# Side-chain requirements for an antibody against a DUF2470 domain

The antibody Fv examined here covers a mixed surface on a DUF2470 domain-containing protein from Actinomycetes: a hydrophobic patch formed by two helices, an acidic N-terminal loop, and a strand with its neighboring loops. The structures and the effects on binding are all computed, and none has been measured.

Target sequence: MNDDHADDALLICRVLGGQPDAQRAVTHGLDSEAMHFTAWTGATSVEVSVPFDEPVHERPQLRLAVVRLHDRACDAAGLPRRAH

Starting design: VH: QVQLVQSGAEVKKPGASVKVSCKASGYSFLIYTIHWVRQAPGQGLEWMGTIFPYQGKTNYAQKFQGRVSMTRDTSTSTVYMELSSLRYEDTAVYYCAREQEEKDSSTGEYVVAGLGYWGQGTLVTVSS VL: QSVLTQPASVSGSPGQSITISCTGTSSDVDLLASASWYQQHPGKAPKLMIYEVSQRPSGVSSRFSGSKSGNTASLTISGLQAEDEADYYCFSLASTGIFVFGGGTKLTVL

In silico complex, binder last:
Amino acid sequence: MNDDHADDALLICRVLGGQPDAQRAVTHGLDSEAMHFTAWTGATSVEVSVPFDEPVHERPQLRLAVVRLHDRACDAAGLPRRAH
Amino acid sequence: QVQLVQSGAEVKKPGASVKVSCKASGYSFLIYTIHWVRQAPGQGLEWMGTIFPYQGKTNYAQKFQGRVSMTRDTSTSTVYMELSSLRYEDTAVYYCAREQEEKDSSTGEYVVAGLGYWGQGTLVTVSS
Amino acid sequence: QSVLTQPASVSGSPGQSITISCTGTSSDVDLLASASWYQQHPGKAPKLMIYEVSQRPSGVSSRFSGSKSGNTASLTISGLQAEDEADYYCFSLASTGIFVFGGGTKLTVL
């Protein structure tokens, strides 16, 4: 359902990324420390970085860190977590 | 189904305050911005402000700064708009509206699609 | 006075196409970048017709289309019908977190 998509980059940017006014967002990267997004208000954009709880050094750990970040956004917003 | 149900009509004297409620149902209340919009008799739509219910962040039109307060109660999924120091020109129908998201067919990402869900409106009459 | 200017009224005959304009001032970078359009029949809440300048929500007739050129957004209604008689408003982000409606246009179908 459109109204309950918890993995939305927009949700993460609004809830965890300090961008409550954003109208659109895309994920454009991640590294050992954070996920990186571009968020828009109209035609104006801002780069947003949302750090993982812990730095990540290996690819399997990176995937888990992404899942945990999405879970954190869901918890903060009062949404059910996604199945892993 | 997304529903926004507003409190009933109000009659107020000049100088009083009014607080209009908007009870939301059928969706995840915290994650969608609510707008307040009013319409005086025979006039156009006037944007008043927004509230993002997650932490209660508000933005107000400059015209209403200092007279408007938008709040929410997360336990009842309700937003409120309070307008103080009422004048005759504040006579209007007051609407709450929720942003709608749509999937962009070209990118597959969700985007805010304007104000897709509206309350029924609350008539506030300011008279002596 | 709105920063978005619409004509006060427009009219057309059944079957014709009409266009309603919404012109902004030149100074705001976000103005009309994500314009939306609303139809309002008397006594009713507004209905979203167009978003993101030119996109239609599900359930809105393809007779409604939107466009933008410079500082002017346009709503075009083709194959005009009696039920299209209503007030029409453009709506835009004016600055971060701040929005504005145009003054509205009354469409009459003759």
């Amino acid at each position: 359902m459109n109204d309950d998509h918890a993995d939305d980059a927009l949700l993460i940017c609004r809830v965890l990324g300090g961008q409550p006014d954003a109208q659109r967002a895309v994920t454009h990267g991640l590294d050992s420390e954070a996920m990186h997004f571009t968020a828009w208000t109209g035609a104006t954009s801002v780069e947003v970085s949302v750090p993982f709880d812990e730095p990540v050094h290996e690819r399997p750990q990176l995937r888990l860190a992404v899942v945990r970040l999405h879970d954190r956004a869901c918890d903060a917003a009062g949404l059910p977590r996604r199945a892993h | 189904q997304v529903q926004l149900v507003q409190s009933g009509a109000e009659v107020k004297k000049p100088g009083a305050s009014v607080k209009v409620s908007c009870k939301a149902s059928g969706y995840s209340f915290l994650i969608y911005t609510i707008h307040w919009v009013r319409q005086a008799p025979g006039q156009g739509l006037e944007w008043m402000g927004t509230i993002f219910p997650y932490q209660g962040k508000t933005n107000y039109a400059q015209k209403f700064q200092g007279r408007v307060s938008m709040t929410r109660d997360t336990s009842t999924s309700t937003v409120y708009m309070e307008l103080s120091s009422l004048r005759y020109e504040d006579t209007a129908v007051y609407y709450c509206a929720r942003e709608q998201e749509e999937k962009d067919s070209s990118t597959g990402e969700y985007v805010v699609a304007g104000l897709g869900y509206w309350g029924q409106g609350t008539l506030v009459t300011v008279s002596s | 006075q709105s920063v978005l200017t619409q004509p006060a009224s427009v009219s057309g005959s059944p079957g014709q196409s009409i266009t309603i304009s919404c012109t902004g001032t030149s100074s705001d970078v976000d103005l009309l970048a994500s314009a939306s359009w609303y139809q309002q029949h008397p006594g009713k809440a507004p209905k979203l017709m167009i978003y993101e300048v030119s996109q239609r929500p599900s359930g809105v007739s393809s007779r409604f289309s939107g466009s933008k050129s410079g500082n002017t957004a346009s709503l075009t209604i083709s194959g005009l019908q009696a039920e299209d008689e209503a007030d029409y408003y453009c709506f835009s982000l004016a600055s971060t977190g701040i929005f504005v409606f145009g003054g509205g246009t009354k469409l009459t179908v003759l």

Numbering is sequential along each chain. At the start, heavy-chain Leu30, Ile31 and Tyr54 cover the patch made by target Leu11, Val15, Ala76, Ala77 and Leu79. Heavy-chain Lys57, Arg98 and Glu99 form salt bridges with target Asp21, Asp3 and Arg14, respectively, while CDR-H3 runs alongside the strand. Each mutant is built on and compared with the current lead, initially the starting design.

1. Light-chain Leu93→Pro replaces a CDR-L3 leucine that rests against target Thr41. The mutant scores above the starting design and becomes the current lead. The proline makes no lasting contact with the target, and the salt bridge between heavy-chain Arg98 and target Asp3 disappears, so the contacts do not explain the gain. Proline restricts the backbone and may hold the loop in a useful shape.

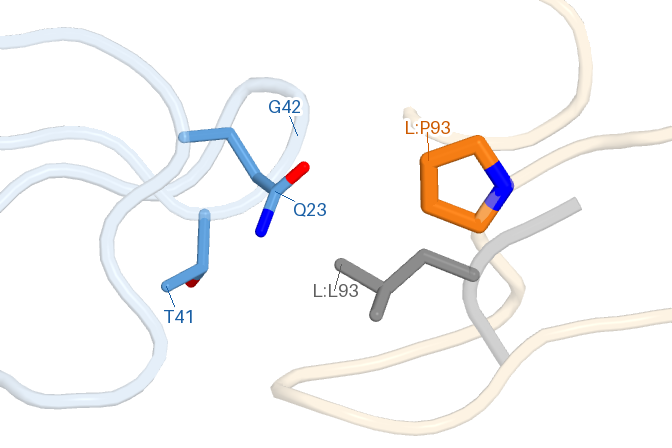
Light-chain Leu93→Pro near target Gln23, Thr41 and Gly42, with the old side chain gray, the new one orange and target residues blue. In every panel, a dashed line is a polar contact in that particular model; the discussion ignores those that don't recur across predictions.

2. Heavy-chain Ser28→Phe/Thr33→Phe places two aromatic rings in CDR-H1, where the serine lies against target Leu79 and the threonine grazes target Arg14 and Pro20. The pair is predicted to impair binding severely and is discarded. The complex cannot be modelled reliably, leaving the new contacts unknown. Either ring could be too large for the space a small hydroxyl-bearing residue occupies.

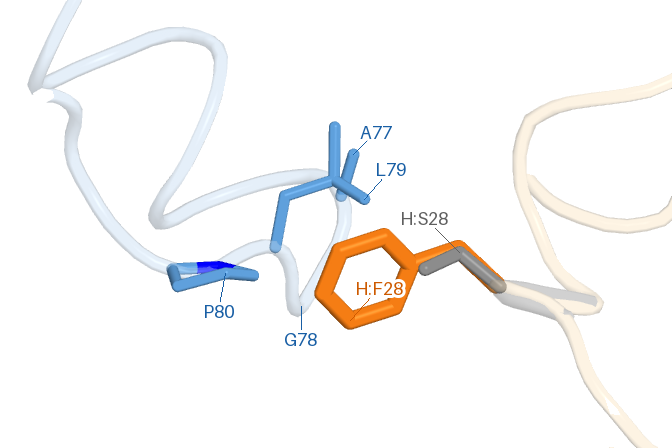
Heavy-chain Ser28→Phe, overlaid on the current lead's pose, near target Ala77, Leu79 and Pro80.

3. This mutant combines heavy-chain Ile31→Leu with light-chain Phe99→Ile. The CDR-H1 isoleucine nestles among target Leu11, Ala77 and Leu79, while the CDR-L3 phenylalanine only brushes target Gln23. The result scores far below the current lead, and neither swap is kept. No dependable binding arrangement emerges. Since both swaps preserve hydrophobicity, side-chain shape probably matters at one or both sites.

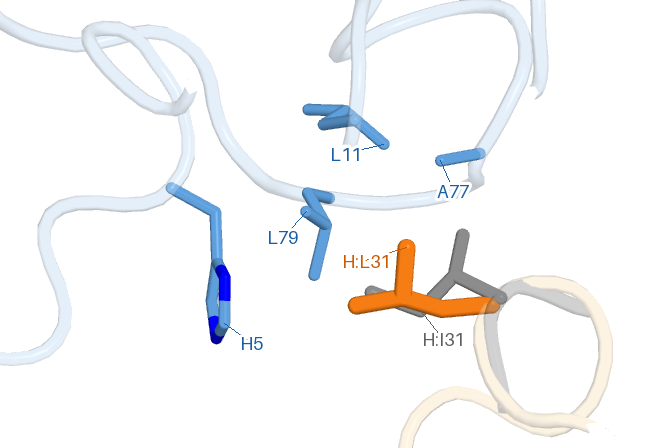
Heavy-chain Ile31→Leu beside target His5, Leu11, Ala77 and Leu79.

4. Heavy-chain Tyr54→Asn/Asn59→His/Tyr110→Phe alters two loops. In CDR-H2, Tyr54 covers target Val15 and Ala76, and Asn59 hydrogen-bonds to target Asp21; in CDR-H3, Tyr110 meets target Ala6 and Asp7. The combination is computed to be strongly unfavorable and is dropped. Heavy-chain Asn54 still touches target Val15 and hydrogen-bonds to the Ala76 backbone, the histidine keeps the bond to Asp21, and the phenylalanine stays on Asp7. Losses elsewhere include the contact of heavy-chain Ile31 with target Leu11. Poorer coverage of the hydrophobic patch is a plausible cause, although the swaps cannot be separated.

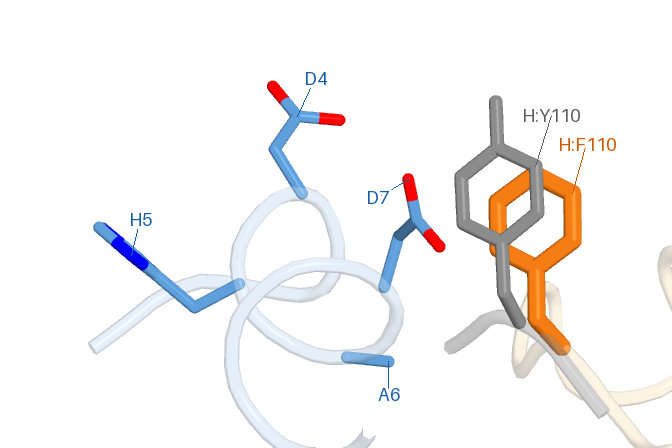
Heavy-chain Tyr110→Phe with target Asp4, His5, Ala6 and Asp7.

5. Heavy-chain Phe52→Tyr is paired with light-chain Gly97→Leu. The CDR-H2 phenylalanine lies across target Arg14 and Pro20, and the CDR-L3 glycine just reaches target Asp21. Predicted to bind much more weakly, this mutant leaves the current lead in place. Its position on the target is too uncertain to assign contacts. The added hydroxyl may be hard to bury, or the leucine may crowd a site suited to glycine.

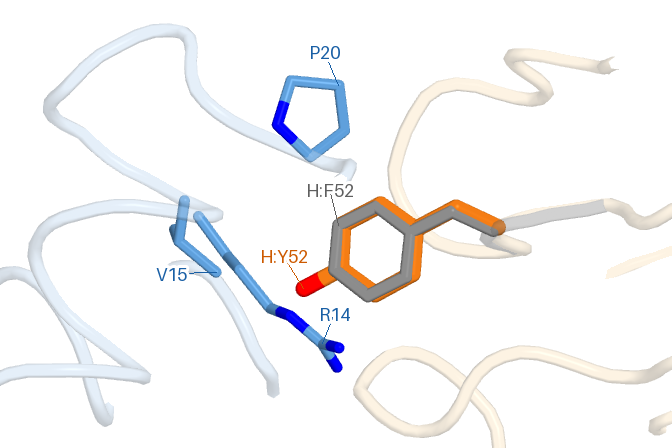
Heavy-chain Phe52→Tyr, superimposed on the current lead's pose, with target Arg14, Val15 and Pro20.

6. Heavy-chain Ile31→Leu/Tyr110→Gln changes the isoleucine that contacts target Leu11, Ala77 and Leu79, along with the tyrosine on target Ala6 and Asp7. It scores far below the current lead and is set aside. The leucine retains those hydrophobic partners and adds a backbone hydrogen bond to target Arg14, whereas the glutamine only skims Asp7. Loss of the ring against the N-terminal loop may be responsible, but the leucine, also present in mutant 3, remains a suspect.

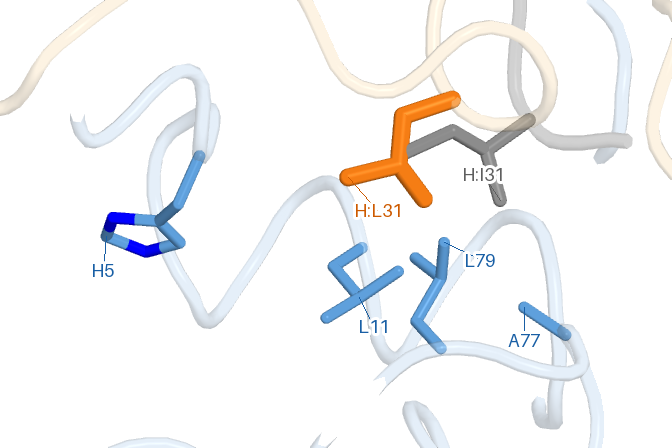
Heavy-chain Ile31→Leu among target His5, Leu11, Ala77 and Leu79.

7. Heavy-chain Tyr54→Asp is a single swap of the ring covering target Val15 and Ala76. It is predicted to impair binding greatly, so the tyrosine stays. The aspartate makes only glancing contact with target Val15, Ala76 and Ala77. A short, charged side chain probably leaves this nonpolar surface uncovered and has no positive partner there to offset the cost of shedding water.

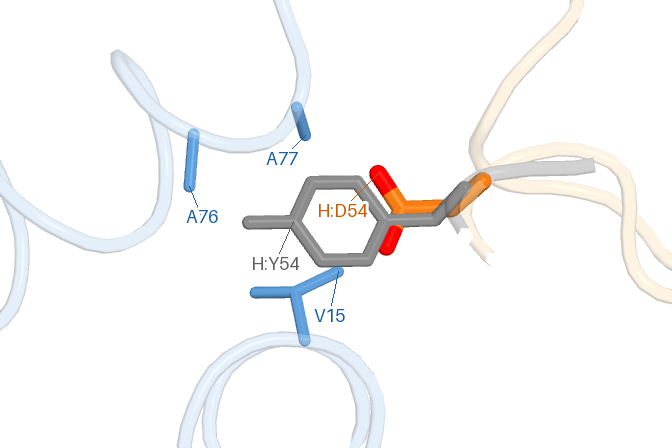
Heavy-chain Tyr54→Asp facing target Val15, Ala76 and Ala77.

8. Heavy-chain Phe52→Asp/Gly108→Tyr accompanies light-chain Asp30→Asn. The phenylalanine presses on target Arg14 and Pro20, the CDR-H3 glycine has no consistent partner, and the CDR-L1 aspartate touches target Ala43. Together the swaps are computed to be highly unfavorable, and none is retained. No trustworthy model of the complex results. Although aspartate could in principle pair with target Arg14, it would give up the ring's broad packing, and replacing glycine might also distort CDR-H3.

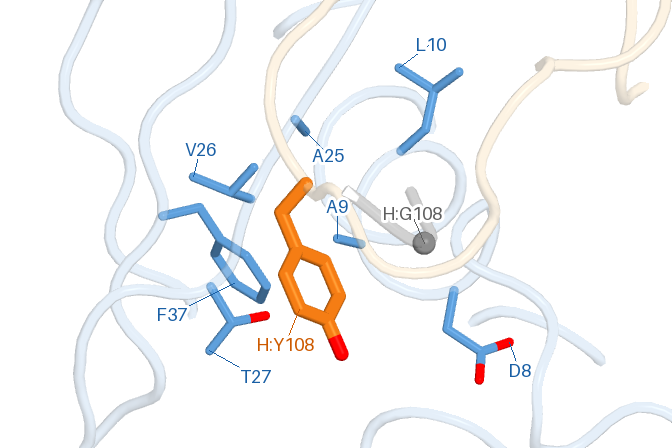
Heavy-chain Gly108→Tyr, overlaid on the current lead's pose, near target Ala9, Leu10, Val26 and Phe37.

9. In heavy-chain Gln55→Asn/Val111→Phe, a CDR-H2 glutamine lying on target Pro20 is shortened and a CDR-H3 valine against target Arg24 is enlarged. The mutant is predicted to bind more tightly and takes over as the current lead. The asparagine scarcely reaches Pro20, while the phenylalanine maintains contact with Arg24. Heavy-chain Asp104 gains a salt bridge to that arginine, and heavy-chain Val112 and Ser28 settle against target Leu10 and Asp4, respectively. An aromatic face suits arginine's flat, charged group and may help seat CDR-H3, though neither swap is tested alone.

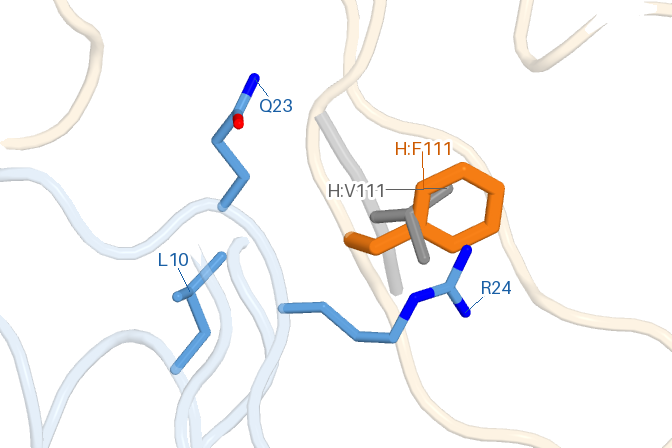
Heavy-chain Val111→Phe beside target Leu10, Gln23 and Arg24.

10. Heavy-chain Thr33→Ala/Tyr54→Phe is joined by light-chain Asp30→Trp. Beforehand, the threonine grazes target Arg14 and Pro20, the tyrosine covers target Val15, Ala76 and Ala77, and the aspartate brushes target Ala43. The current lead stands, as this mutant scores far below it. The tryptophan leans on Ala43, but the alanine loses Pro20 and the phenylalanine loses Ala76. Heavy-chain Ser28 also gives up its hydrogen bonds and packing with target Asp4. CDR-H1 may be less well seated, with no single swap clearly to blame.

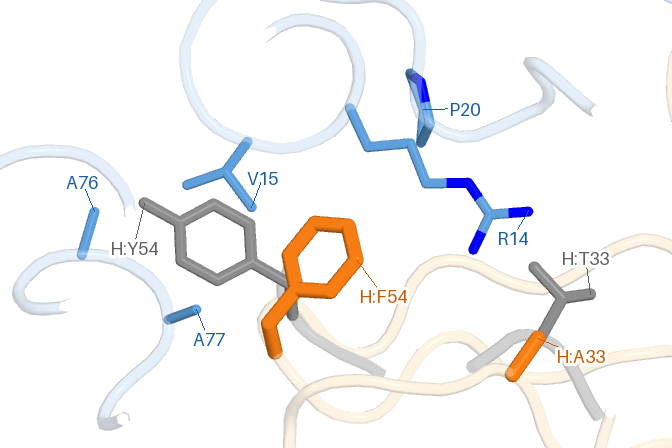
Heavy-chain Thr33→Ala/Tyr54→Phe with target Arg14, Val15, Pro20, Ala76 and Ala77.

11. Heavy-chain Ile31→Asn/Phe52→Tyr adds polarity at two hydrophobic positions. The isoleucine now touches target Ala6, Leu11 and Leu79 and makes a backbone hydrogen bond to target Arg14; the phenylalanine rests on Arg14 and Pro20. The mutant is predicted to bind more weakly and is not kept. The antibody shifts on the target, with the tyrosine preserving the ring's contacts and the asparagine retaining only Leu11. Heavy-chain Ser28 releases target Asp4, while heavy-chain Glu109 gains a salt bridge to target Arg24. That bridge apparently cannot make up for the lost contacts.

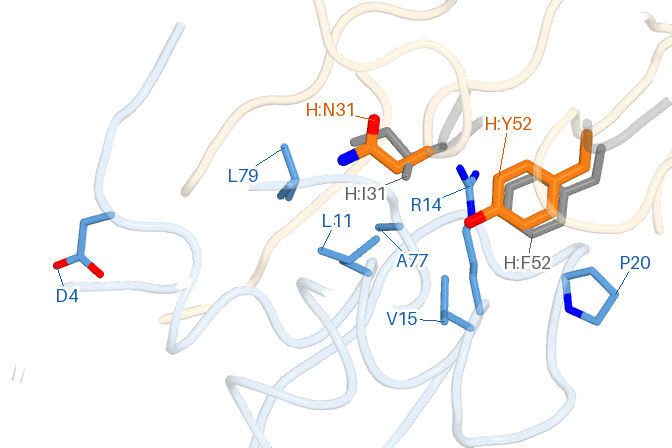
Heavy-chain Ile31→Asn/Phe52→Tyr near target Leu11, Arg14, Pro20 and Leu79.

12. Heavy-chain Leu30→Ala/Phe111→Glu trims the CDR-H1 leucine on target Ala77 and replaces the ring on target Arg24 with an acid. These swaps are computed to be very unfavorable and are discarded. The glutamate forms a salt bridge with Arg24, but heavy-chain Asp104 loses its own, so one ion pair merely replaces another. The alanine hardly reaches Ala77. Reduced nonpolar packing at either site could account for the decline.

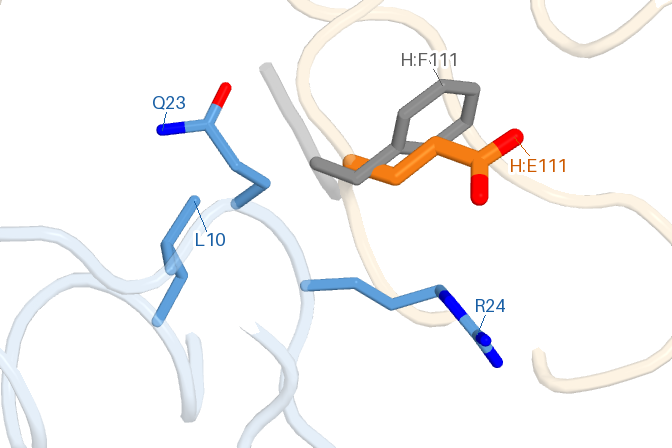
Heavy-chain Phe111→Glu beside target Leu10, Gln23 and Arg24.

13. Heavy-chain Tyr32→Asn/Tyr54→Phe/Glu101→Leu spans all three heavy-chain CDRs. The first tyrosine contacts target Asp4, the second covers target Val15, Ala76 and Ala77, and the glutamate lies against target His5. The set is predicted to improve binding and is carried forward in the current lead. The asparagine only brushes target Asp3, the phenylalanine and leucine keep their predecessors' partners, and heavy-chain Arg98 regains its salt bridge to Asp3. Removing a negative charge beside the acidic loop may help, though its contribution is not isolated. The hydroxyl at heavy-chain position 54 seems dispensable here, suggesting that its loss alone does not explain mutant 10.

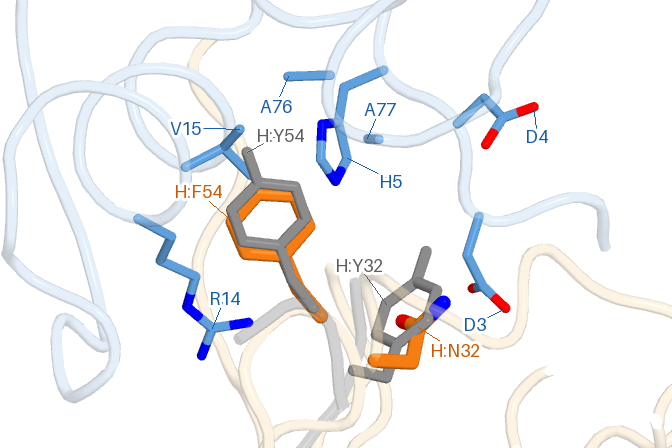
Heavy-chain Tyr32→Asn/Tyr54→Phe with target Asp3, Asp4, Val15, Ala76 and Ala77.

14. Heavy-chain Val112→Pro changes a CDR-H3 residue that lies against target Gln23 and shares a backbone-to-backbone hydrogen bond with it. The mutant scores far below the current lead, and valine is retained. No reliable bound structure is obtained. Proline lacks an amide hydrogen and constrains the chain, so it probably disrupts the pairing with the target strand.

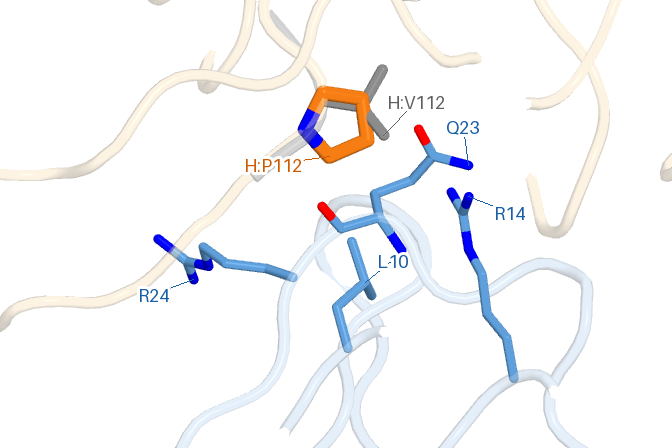
Heavy-chain Val112→Pro near target Leu10, Arg14, Gln23 and Arg24.

15. Heavy-chain Phe54→Ile/Leu101→Tyr replaces the ring over target Val15, Ala76 and Ala77 and the leucine on target His5. This pair is predicted to bind far more weakly and is dropped. The tyrosine keeps His5, reaches target Leu10 and Arg14, and hydrogen-bonds to the latter, but the isoleucine holds only Ala77. Heavy-chain Glu109 replaces Asp104 as the partner of target Arg24. As in mutant 7, uncovering the helical patch is a likely cost, although the bulkier tyrosine may also disturb CDR-H3.

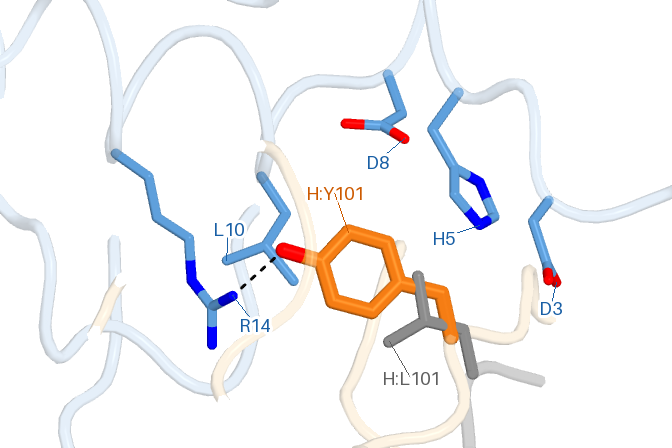
Heavy-chain Leu101→Tyr among target His5, Asp8, Leu10 and Arg14.

16. Light-chain Leu31→Tyr alters a CDR-L1 residue in marginal contact with target Ala43. The mutant scores about level with the current lead, which is retained. The tyrosine finds no stable partner, and the bridge from heavy-chain Arg98 to target Asp3 is lost. This peripheral light-chain position probably contributes little with either side chain.

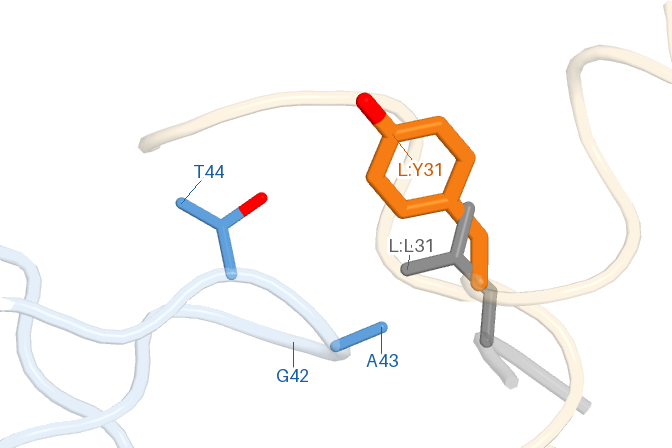
Light-chain Leu31→Tyr near target Gly42, Ala43 and Thr44.

The best design overall is mutant 13, which carries light-chain Leu93→Pro and heavy-chain Tyr32→Asn/Tyr54→Phe/Gln55→Asn/Glu101→Leu/Val111→Phe. It scores far above the starting design, and its interface is predicted with confidence.

Final design: VH: QVQLVQSGAEVKKPGASVKVSCKASGYSFLINTIHWVRQAPGQGLEWMGTIFPFNGKTNYAQKFQGRVSMTRDTSTSTVYMELSSLRYEDTAVYYCAREQLEKDSSTGEYFVAGLGYWGQGTLVTVSS VL: QSVLTQPASVSGSPGQSITISCTGTSSDVDLLASASWYQQHPGKAPKLMIYEVSQRPSGVSSRFSGSKSGNTASLTISGLQAEDEADYYCFSPASTGIFVFGGGTKLTVL

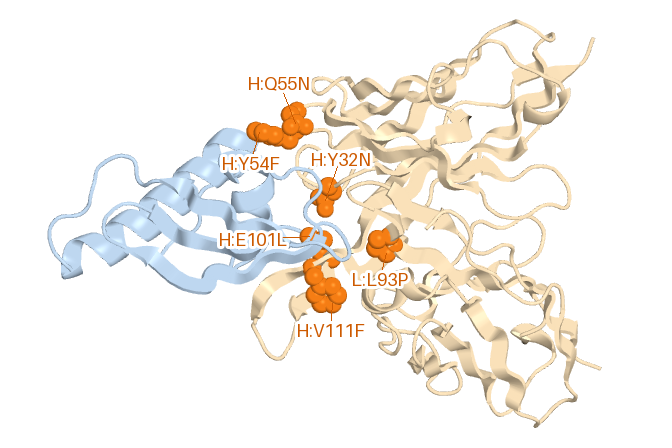
The final complex, with the target pale blue, the antibody pale orange and side chains that differ from the start as orange spheres.

Against this target, the predictions favor hydrophobic coverage of the helical patch by the heavy chain. The clearest preference is for an aromatic ring at heavy-chain position 54, over target Val15, Ala76 and Ala77: tyrosine and phenylalanine both serve, whereas every mutant without the ring scores far lower. Heavy-chain Leu30, Ile31 and Phe52 extend this coverage, and heavy-chain Tyr110 rests on the N-terminal loop. All appear worth preserving, although the evidence comes from combined swaps.

Along the strand, the predictions favor a residue at heavy-chain position 112 whose backbone can pair with target Gln23. More tentatively, they favor heavy-chain Phe111 against target Arg24 and an uncharged heavy-chain Leu101 beside the acidic loop. Complementary charges complete the modelled interface, with heavy-chain Lys57, Glu99 and Asp104 meeting target Asp21, Arg14 and Arg24. The light chain lies mostly at the rim, where proline is favored at its position 93. The swaps to avoid are an acid on the hydrophobic patch, proline at the backbone pairing and, less certainly, bulky residues in place of small ones in the loops. A new hydrogen bond or salt bridge is no assurance of tighter predicted binding when nonpolar packing is lost along the way.